Target, thioredoxin from Anaerolineales: MQTAPINVTNETVETAVLQANLPVLLDFWADWCPPCKMISRWLDKIAPDYANQLIIAKVDVTHDRTVADQFDVRSMPTLLWLVNGKVKYRLVEEFNEAELRTLLDSLLQDNMSTHNE

Starting nanobody, numbered sequentially along the chain: QVQLVESGGGLVQPGGSLRLSCAASGSILVIVASGWYRQAPGKQRELVAHINSDGDTIYADSVKGRFTISRDNAKNTVYLQMNSLKPEDTAVYYCNEDFYAGGGGPYTSGRYYSSWGQGTQVTVSS

A model of the two together, with the target as the first chain:
């Protein structure tokens, strides 16, 4: 069972994110972005609680912005919520652990609701 | 808004030297990292050299010992000194600046941004 976030690069983004069979939370971070690193660490902690419900994918942009540019991520912190390879939400806020749990629970509920349209 | 202007590219013979400059202008509070990247036709863009705010540098193996990245914080300008140029160094060179600036969100906190220059052509041929 996948219980940890995956690391995504330009070489893997197609298969790991765009072709994923679960919703993807895409987390962009860099060594020079302390709030990004905090979010990434909270995601590490909570990821086991969301196993098999979504994929948490991390993109390190410290030395390579190719993936961030592909998704038009112009500022950080930014999280993207993707369903069926499409960006549904662009979340440009800072989050603590409790806020991330509330966010993910809401996104999972909303994903079920939007499928009925 | 931040704008980056590269200069210093051109045509040079093998063994020659060029110095690229990238001047940043606009509302910047702190530059946190700077880098030079290159893209040859039909290839992916690759890191050439990177310098962080502490002055730590990283170079691609193919340019170590020949290229030097440096930054002049007073001018918001990053440089790439390219010596002993080879035909394989032919590419469009792009600067990238990572910076902290005024927030784009409702709470007015600053945010981290990244910007690219438009690129400058370097051609090394005999």
């Amino acid at each position: 069972m996948q219980t940890a976030p995956i690391n995504v690069t330009n070489e893997t983004v197609e298969t790991a994110v765009l072709q994923a069979n679960l919703p993807v939370l895409l987390d962009f971070w860099a060594d020079w972005c302390p709030p990004c690193k905090m979010i990434s660490r909270w995601l590490d902690k909570i990821a086991p609680d969301y196993a098999n419900q979504l994929i948490i994918a991390k993109v390190d942009v410290t030395h390579d912005r190719t993936v961030a540019d592909q998704f038009d991520v112009r500022s950080m912190p930014t999280l993207l919520w993707l369903v069926n390879g499409k960006v549904k939400y662009r979340l440009v806020e800072e989050f603590n652990e409790a806020e991330l749990r509330t966010l993910l629970d809401s996104l999972l509920q909303d994903n079920m609701s939007t499928h009925n349209e | 808004q931040v704008q980056l202007v590269e200069s210093g590219g051109g045509l040079v013979q093998p063994g020659g030297s060029l110095r690229l400059s990238c001047a940043a202008s606009g509302s910047i509070l702190v530059i946190v990292a700077s880098g030079w990247y290159r893209q040859a036709p039909g290839k992916q863009r690759e890191l050439v050299a990177h310098i962080n705010s502490d002055g730590d540098t990283i170079y691609a193996d193919s340019v170590k010992g020949r290229f030097t990245i440096s930054r002049d914080n007073a001018k918001n300008t990053v440089y790439l000194q390219m010596n002993s140029l080879k035909p394989e160094d032919t590419a469009v060179y792009y600067c990238n600046e990572d910076f902290y600036a005024g927030g784009g969100g409702p709470y007015t906190s600053g945010r981290y941004y990244s910007s690219w220059g438009q690129g400058t052509q370097v051609t090394v041929s005999s």

All structures and all gains, losses and ties in affinity described here are computed, not measured.

## Mutant 1: D98A, R111N, Y112F

All three positions lie in the binder's CDR3. D98 hydrogen-bonds to target W32, R111 hydrogen-bonds along target S75, P77, T78 and V92, and Y112 covers target W32–P35. The mutant is expected to be a much weaker binder than the starting design, which remains the incumbent. No reliable pose emerges, and the individual effects cannot be separated.

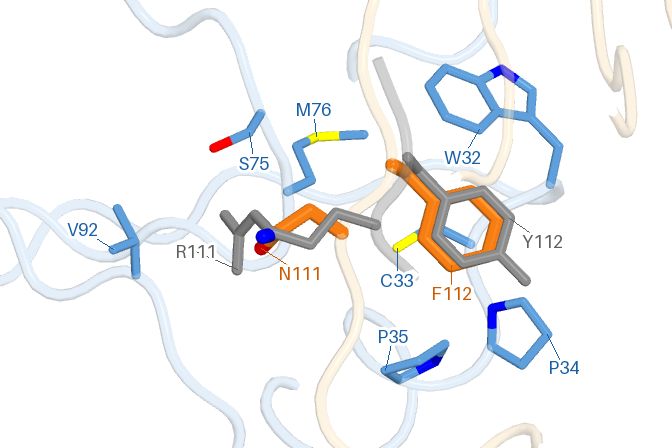
Y112F and R111N near target W32–P35, S75, M76 and V92, with old side chains gray, new ones orange and target residues blue. Only one of the repeated predictions is pictured each time, with dashes for its possible hydrogen bonds; the discussion ignores those that don't recur across predictions.

## Mutant 2: D98Q

Binder D98, which touches and hydrogen-bonds to target W32, becomes a longer, neutral glutamine. This is expected to reduce affinity sharply. The complex cannot be modelled with confidence, perhaps because the longer polar side chain fits poorly beside the tryptophan.

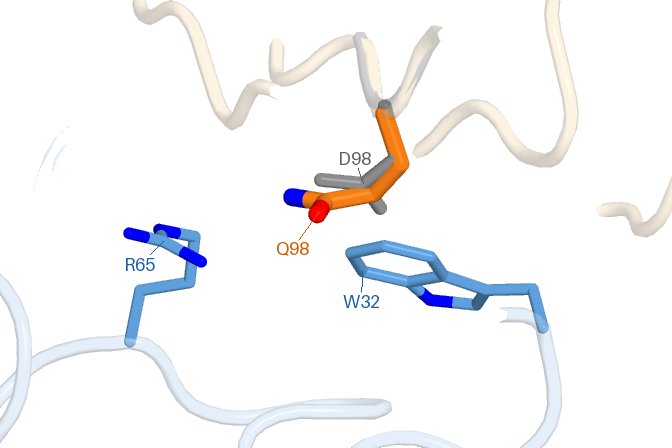
D98Q laid onto the earlier pose, with target W32 and R65.

## Mutant 3: R111Y

Tyrosine replaces binder R111, which contacts target M76 and V92 and hydrogen-bonds to S75, T78 and the backbone of P77 and V92. A weaker binder is expected. The ring rests against target P77, V92 and E93 without those hydrogen bonds. Their loss probably outweighs a new salt bridge between binder D98 and target R65.

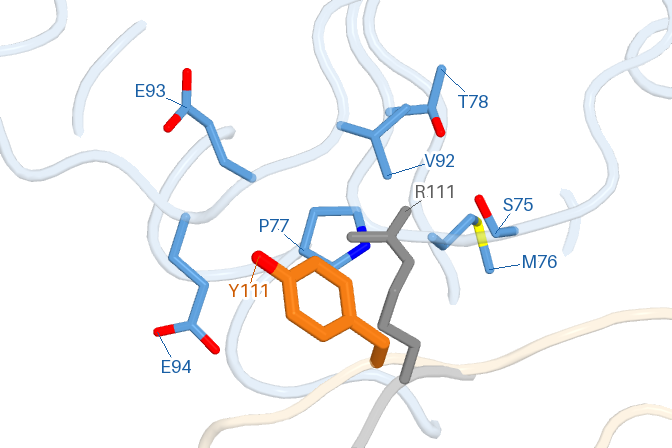
R111Y with target S75–T78 and V92–E94.

## Mutant 4: Y112R

Binder Y112 lies across target W32–P35 and shares a backbone hydrogen bond with target M76. Substituting arginine is expected to reduce affinity greatly. No credible pose is found. A long, charged side chain plausibly suits this largely nonpolar patch poorly.

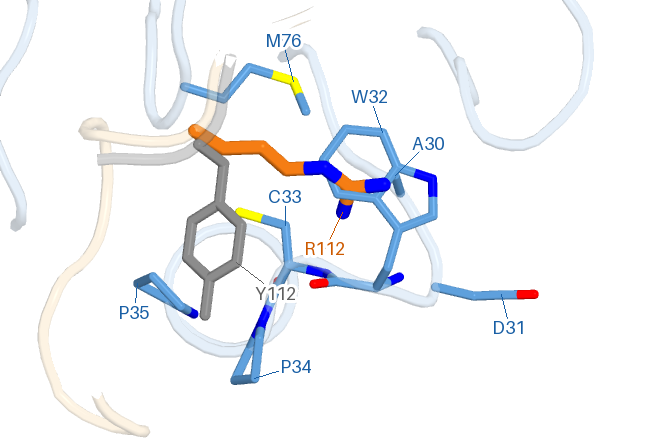
Y112R laid onto the earlier pose, with target A30–P35 and M76.

## Mutant 5: Y112A

Here the same tyrosine becomes alanine, removing the ring that covers target W32–P35. The mutation is expected to enhance affinity, and this mutant becomes the incumbent. A112 keeps the W32 contact and the backbone bond to target M76. Elsewhere, binder Y37 gains a hydrogen bond to the backbone of target R65, while binder L47 and N52 reach target D64 and H63, respectively. The smaller residue may let the nanobody settle closer against this loop.

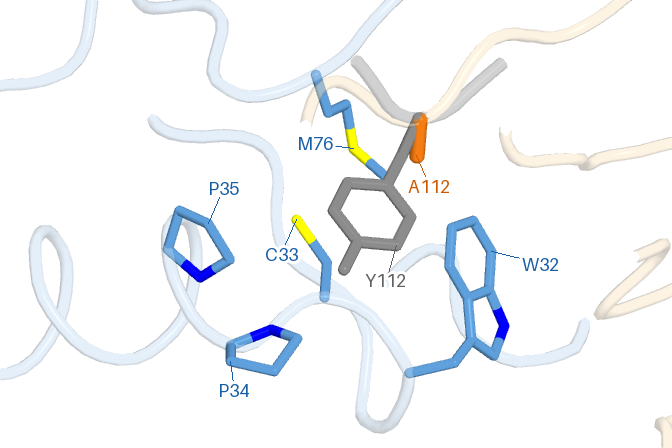
Y112A with target W32–P35 and M76.

## Mutant 6: H50S

In the binder's CDR2, H50 sits against target H63 and is shortened to serine. The result is expected to be a far weaker binder than the incumbent. Its pose is uncertain. The histidine ring may supply packing that is needed while the surrounding residues stay as they are.

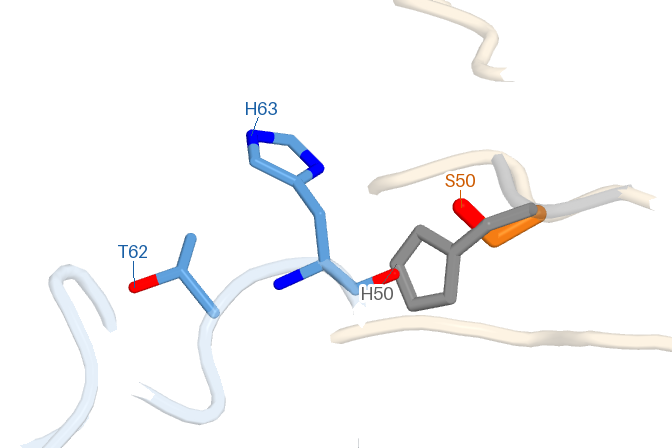
H50S laid onto the earlier pose, with target T62 and H63.

## Mutant 7: V32A

V32, in the binder's CDR1, touches target W32 and is trimmed to alanine. This is expected to reduce affinity. A32 still reaches the tryptophan, but binder Y100 trades its hydrogen bond to the W32 backbone for contact with target P34 and P35. Binder A112 gains contact with target M76, and binder R111 loses its bond to target T78. The lost hydrogen bonds may account for the decline.

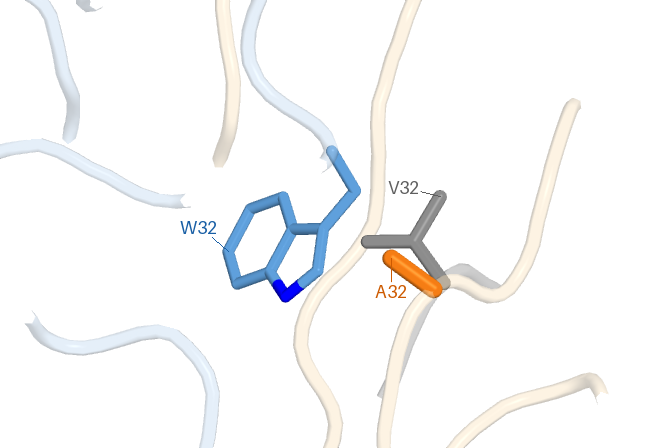
V32A with target W32.

## Mutant 8: Y100S, R111K, Y113F

In CDR3, Y100 hydrogen-bonds to the backbone of target W32, R111 engages target S75–T78 and V92, and Y113 touches target S75. Together the mutations are expected to reduce affinity severely. No dependable pose results. Lysine keeps the charge but lacks arginine's spread of hydrogen-bond donors, though its share of the loss is unknown.

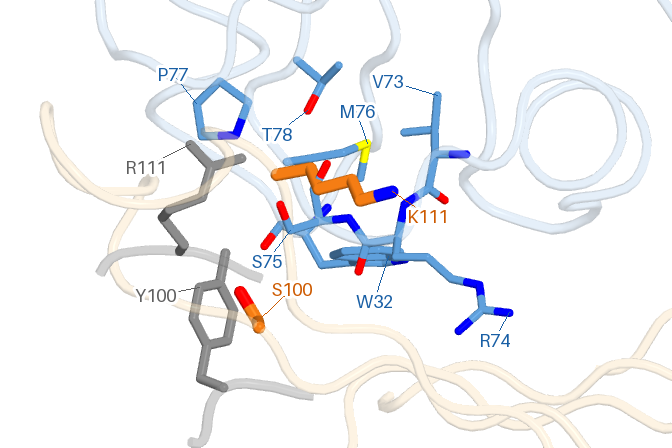
R111K and Y100S laid onto the earlier pose, with target W32 and V73–T78.

## Mutant 9: V32L, D98L, Y113G

Binder V32 and D98 both contact target W32, D98 also forms a salt bridge with target R65, and binder Y113 meets target S75. This combination is expected to be a much weaker binder. The modelled nanobody moves to another surface, with L32 on target Y89, L98 against target S106, L107 and D110, and G113 just grazing target L103. Added bulk beside W32 may disfavor the original site, but no mutation is isolated.

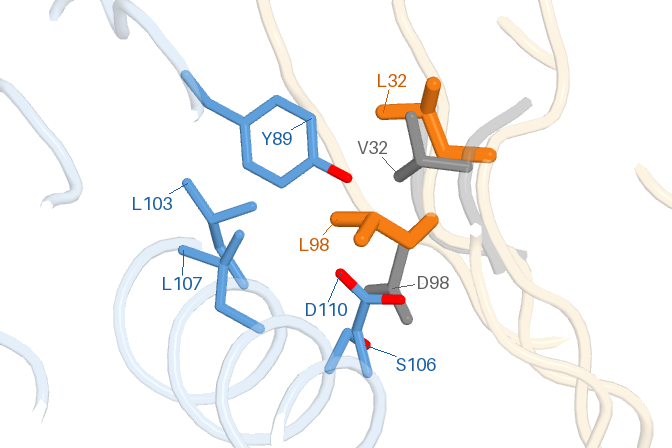
D98L and V32L, with the old binder laid onto the new pose near target Y89, L103, S106, L107 and D110.

## Mutant 10: D54E, R111N, A112Y

D54, in the binder's CDR2, has no consistent target contact. Binder R111 bonds along target S75–T78 and V92, and binder A112 meets target W32 and the M76 backbone. The three mutations are expected to reduce affinity greatly. The pose is unresolved. Shortening R111 and reversing the favorable Y112A mutation could both contribute.

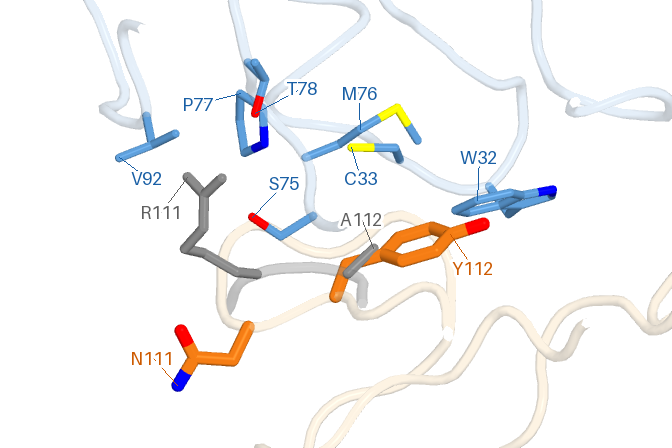
A112Y and R111N laid onto the earlier pose, with target W32, C33, S75–T78 and V92.

## Mutant 11: Y100F

Binder Y100, which hydrogen-bonds to the backbone of target W32, loses its hydroxyl. Affinity is expected to be essentially unchanged, and the Y112A mutant stays the incumbent. F100 lies against W32 instead, and binder W116 gains contact with target R65 and R74. Binder N52, R111 and S114 lose interactions with target H63, T78 and R65, respectively. The gains and losses apparently balance.

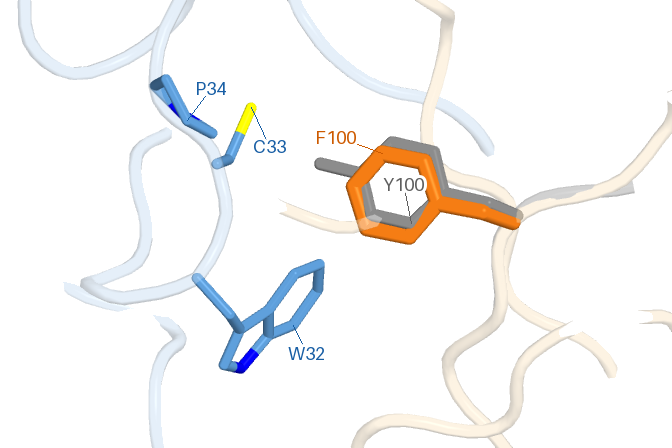
Y100F with target W32, C33 and P34.

## Mutant 12: D98E, Y113R, S114F

In CDR3, D98 touches target W32 and pairs with target R65, Y113 contacts target S75, and S114 hydrogen-bonds to R65 and the backbone of target R74. A far weaker binder is expected. No convincing pose is obtained. Crowding, or a new positive charge near the target's arginines, could be responsible, but the mutations are not tested separately.

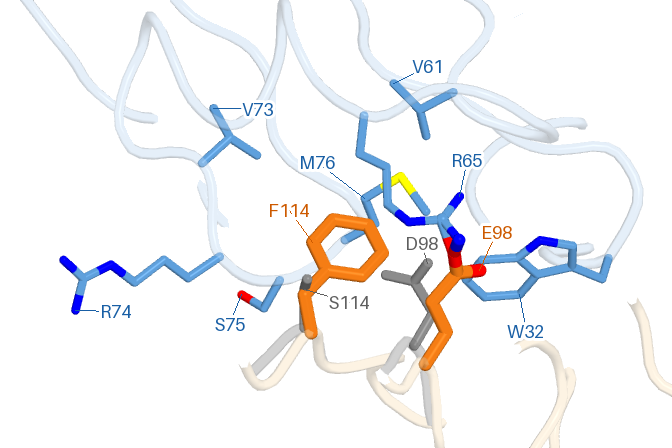
S114F and D98E with target W32, V61, R65 and V73–M76.

## Mutant 13: A112M

Binder A112, which touches target W32 and bonds to the backbone of target M76, grows into methionine. This is expected to reduce affinity. M112 keeps the backbone bond and leans on M76 but leaves W32. Packing is also lost between binder N52, D98 and S114 and target H63, R65 and R74, respectively. As with tyrosine, bulk here may prevent closer seating.

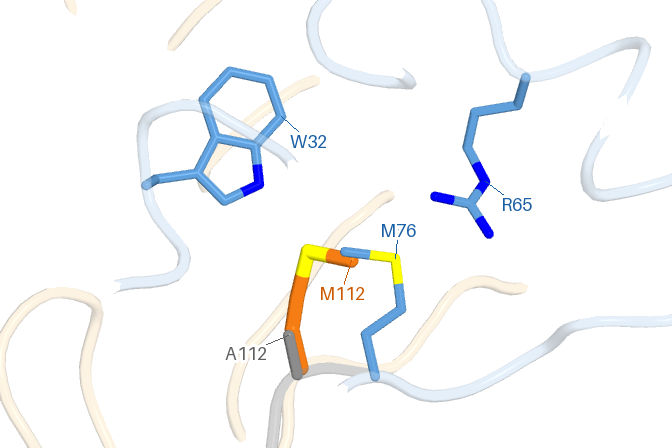
A112M with target W32, R65 and M76.

## Mutant 14: D98N

Binder D98, in contact with target W32 and salt-bridged to target R65, becomes its neutral amide. The mutant is expected to be a much weaker binder. N98 retains only the W32 contact, the pose shifts, and the binder Y37, L47 and N52 contacts gained with Y112A disappear. As glutamine also suggests, a polar group here may be costly unless it carries a charge that complements R65.

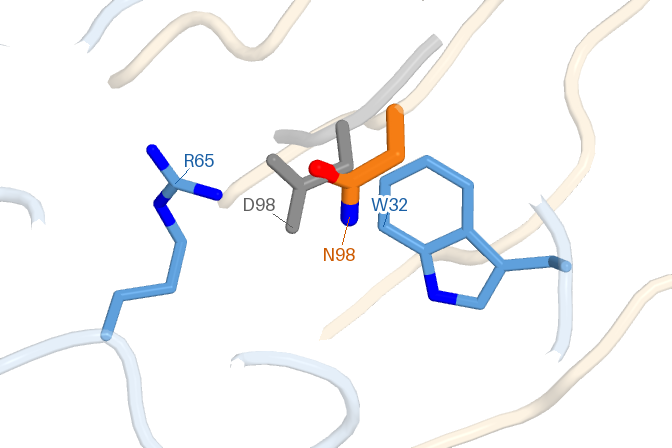
D98N with target W32 and R65.

## Mutant 15: V32A, H50S, D98A

Three binder side chains shrink: V32 beside target W32, H50 against target H63, and D98, which contacts W32 and pairs with target R65. The combination is expected to enhance affinity and becomes the incumbent.

A32 and A98 both touch W32, and A98 also meets R65. S50 hydrogen-bonds to H63, and binder Y37 gains a bond to that residue's backbone. Binder N96 now hydrogen-bonds to R65, while binder S114 releases it and binder N52 leaves H63. Since V32A and H50S are each unfavorable alone, the mutations seem interdependent, perhaps allowing a closer fit together. None can be credited individually.

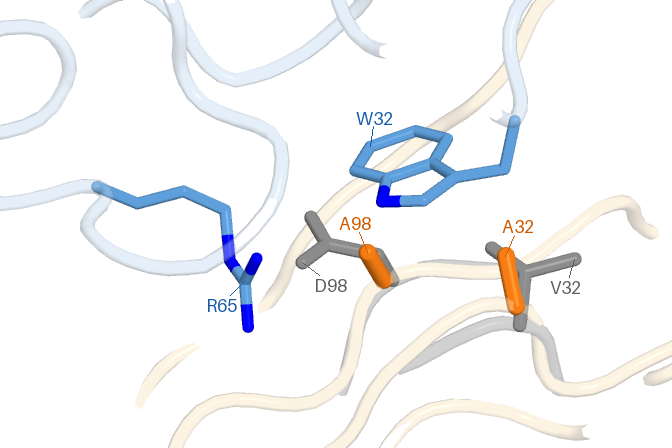
D98A and V32A with target W32 and R65.

## Design preferences

The best design carries V32A, H50S, D98A and Y112A. It has a confidently modelled interface and is expected to be a far stronger binder than the starting nanobody.

Its sequence is: QVQLVESGGGLVQPGGSLRLSCAASGSILVIAASGWYRQAPGKQRELVASINSDGDTIYADSVKGRFTISRDNAKNTVYLQMNSLKPEDTAVYYCNEAFYAGGGGPYTSGRAYSSWGQGTQVTVSS

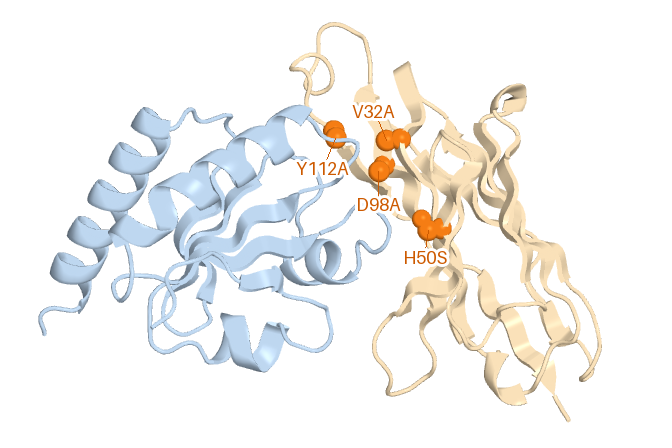
The whole final complex, with the target pale blue, the binder pale orange and side chains that differ from the start as orange spheres.

The predictions favor small nonpolar side chains around target W32: alanine at binder position 112, and at 32 and 98 when combined with S50, alongside the original A33. At binder position 100, tyrosine and phenylalanine serve about equally. They also favor retaining binder R111 for its hydrogen bonds to target S75, P77, T78 and V92, flanked by backbone bonds from binder 112 and 114 to target M76 and R74.

The target's H63–D69 stretch takes polar partners: binder S50 for H63, N96 for R65, Y37 for the backbone, and framework R45 and W116 for D69. Binder L47 and I58 add packing. Apart from position 50, these binder residues are not varied, so their importance is inferred from contacts alone.

The predictions disfavor replacing binder R111, placing bulky or positively charged residues at 112, introducing an amide at 98, and shrinking 32 or 50 in isolation.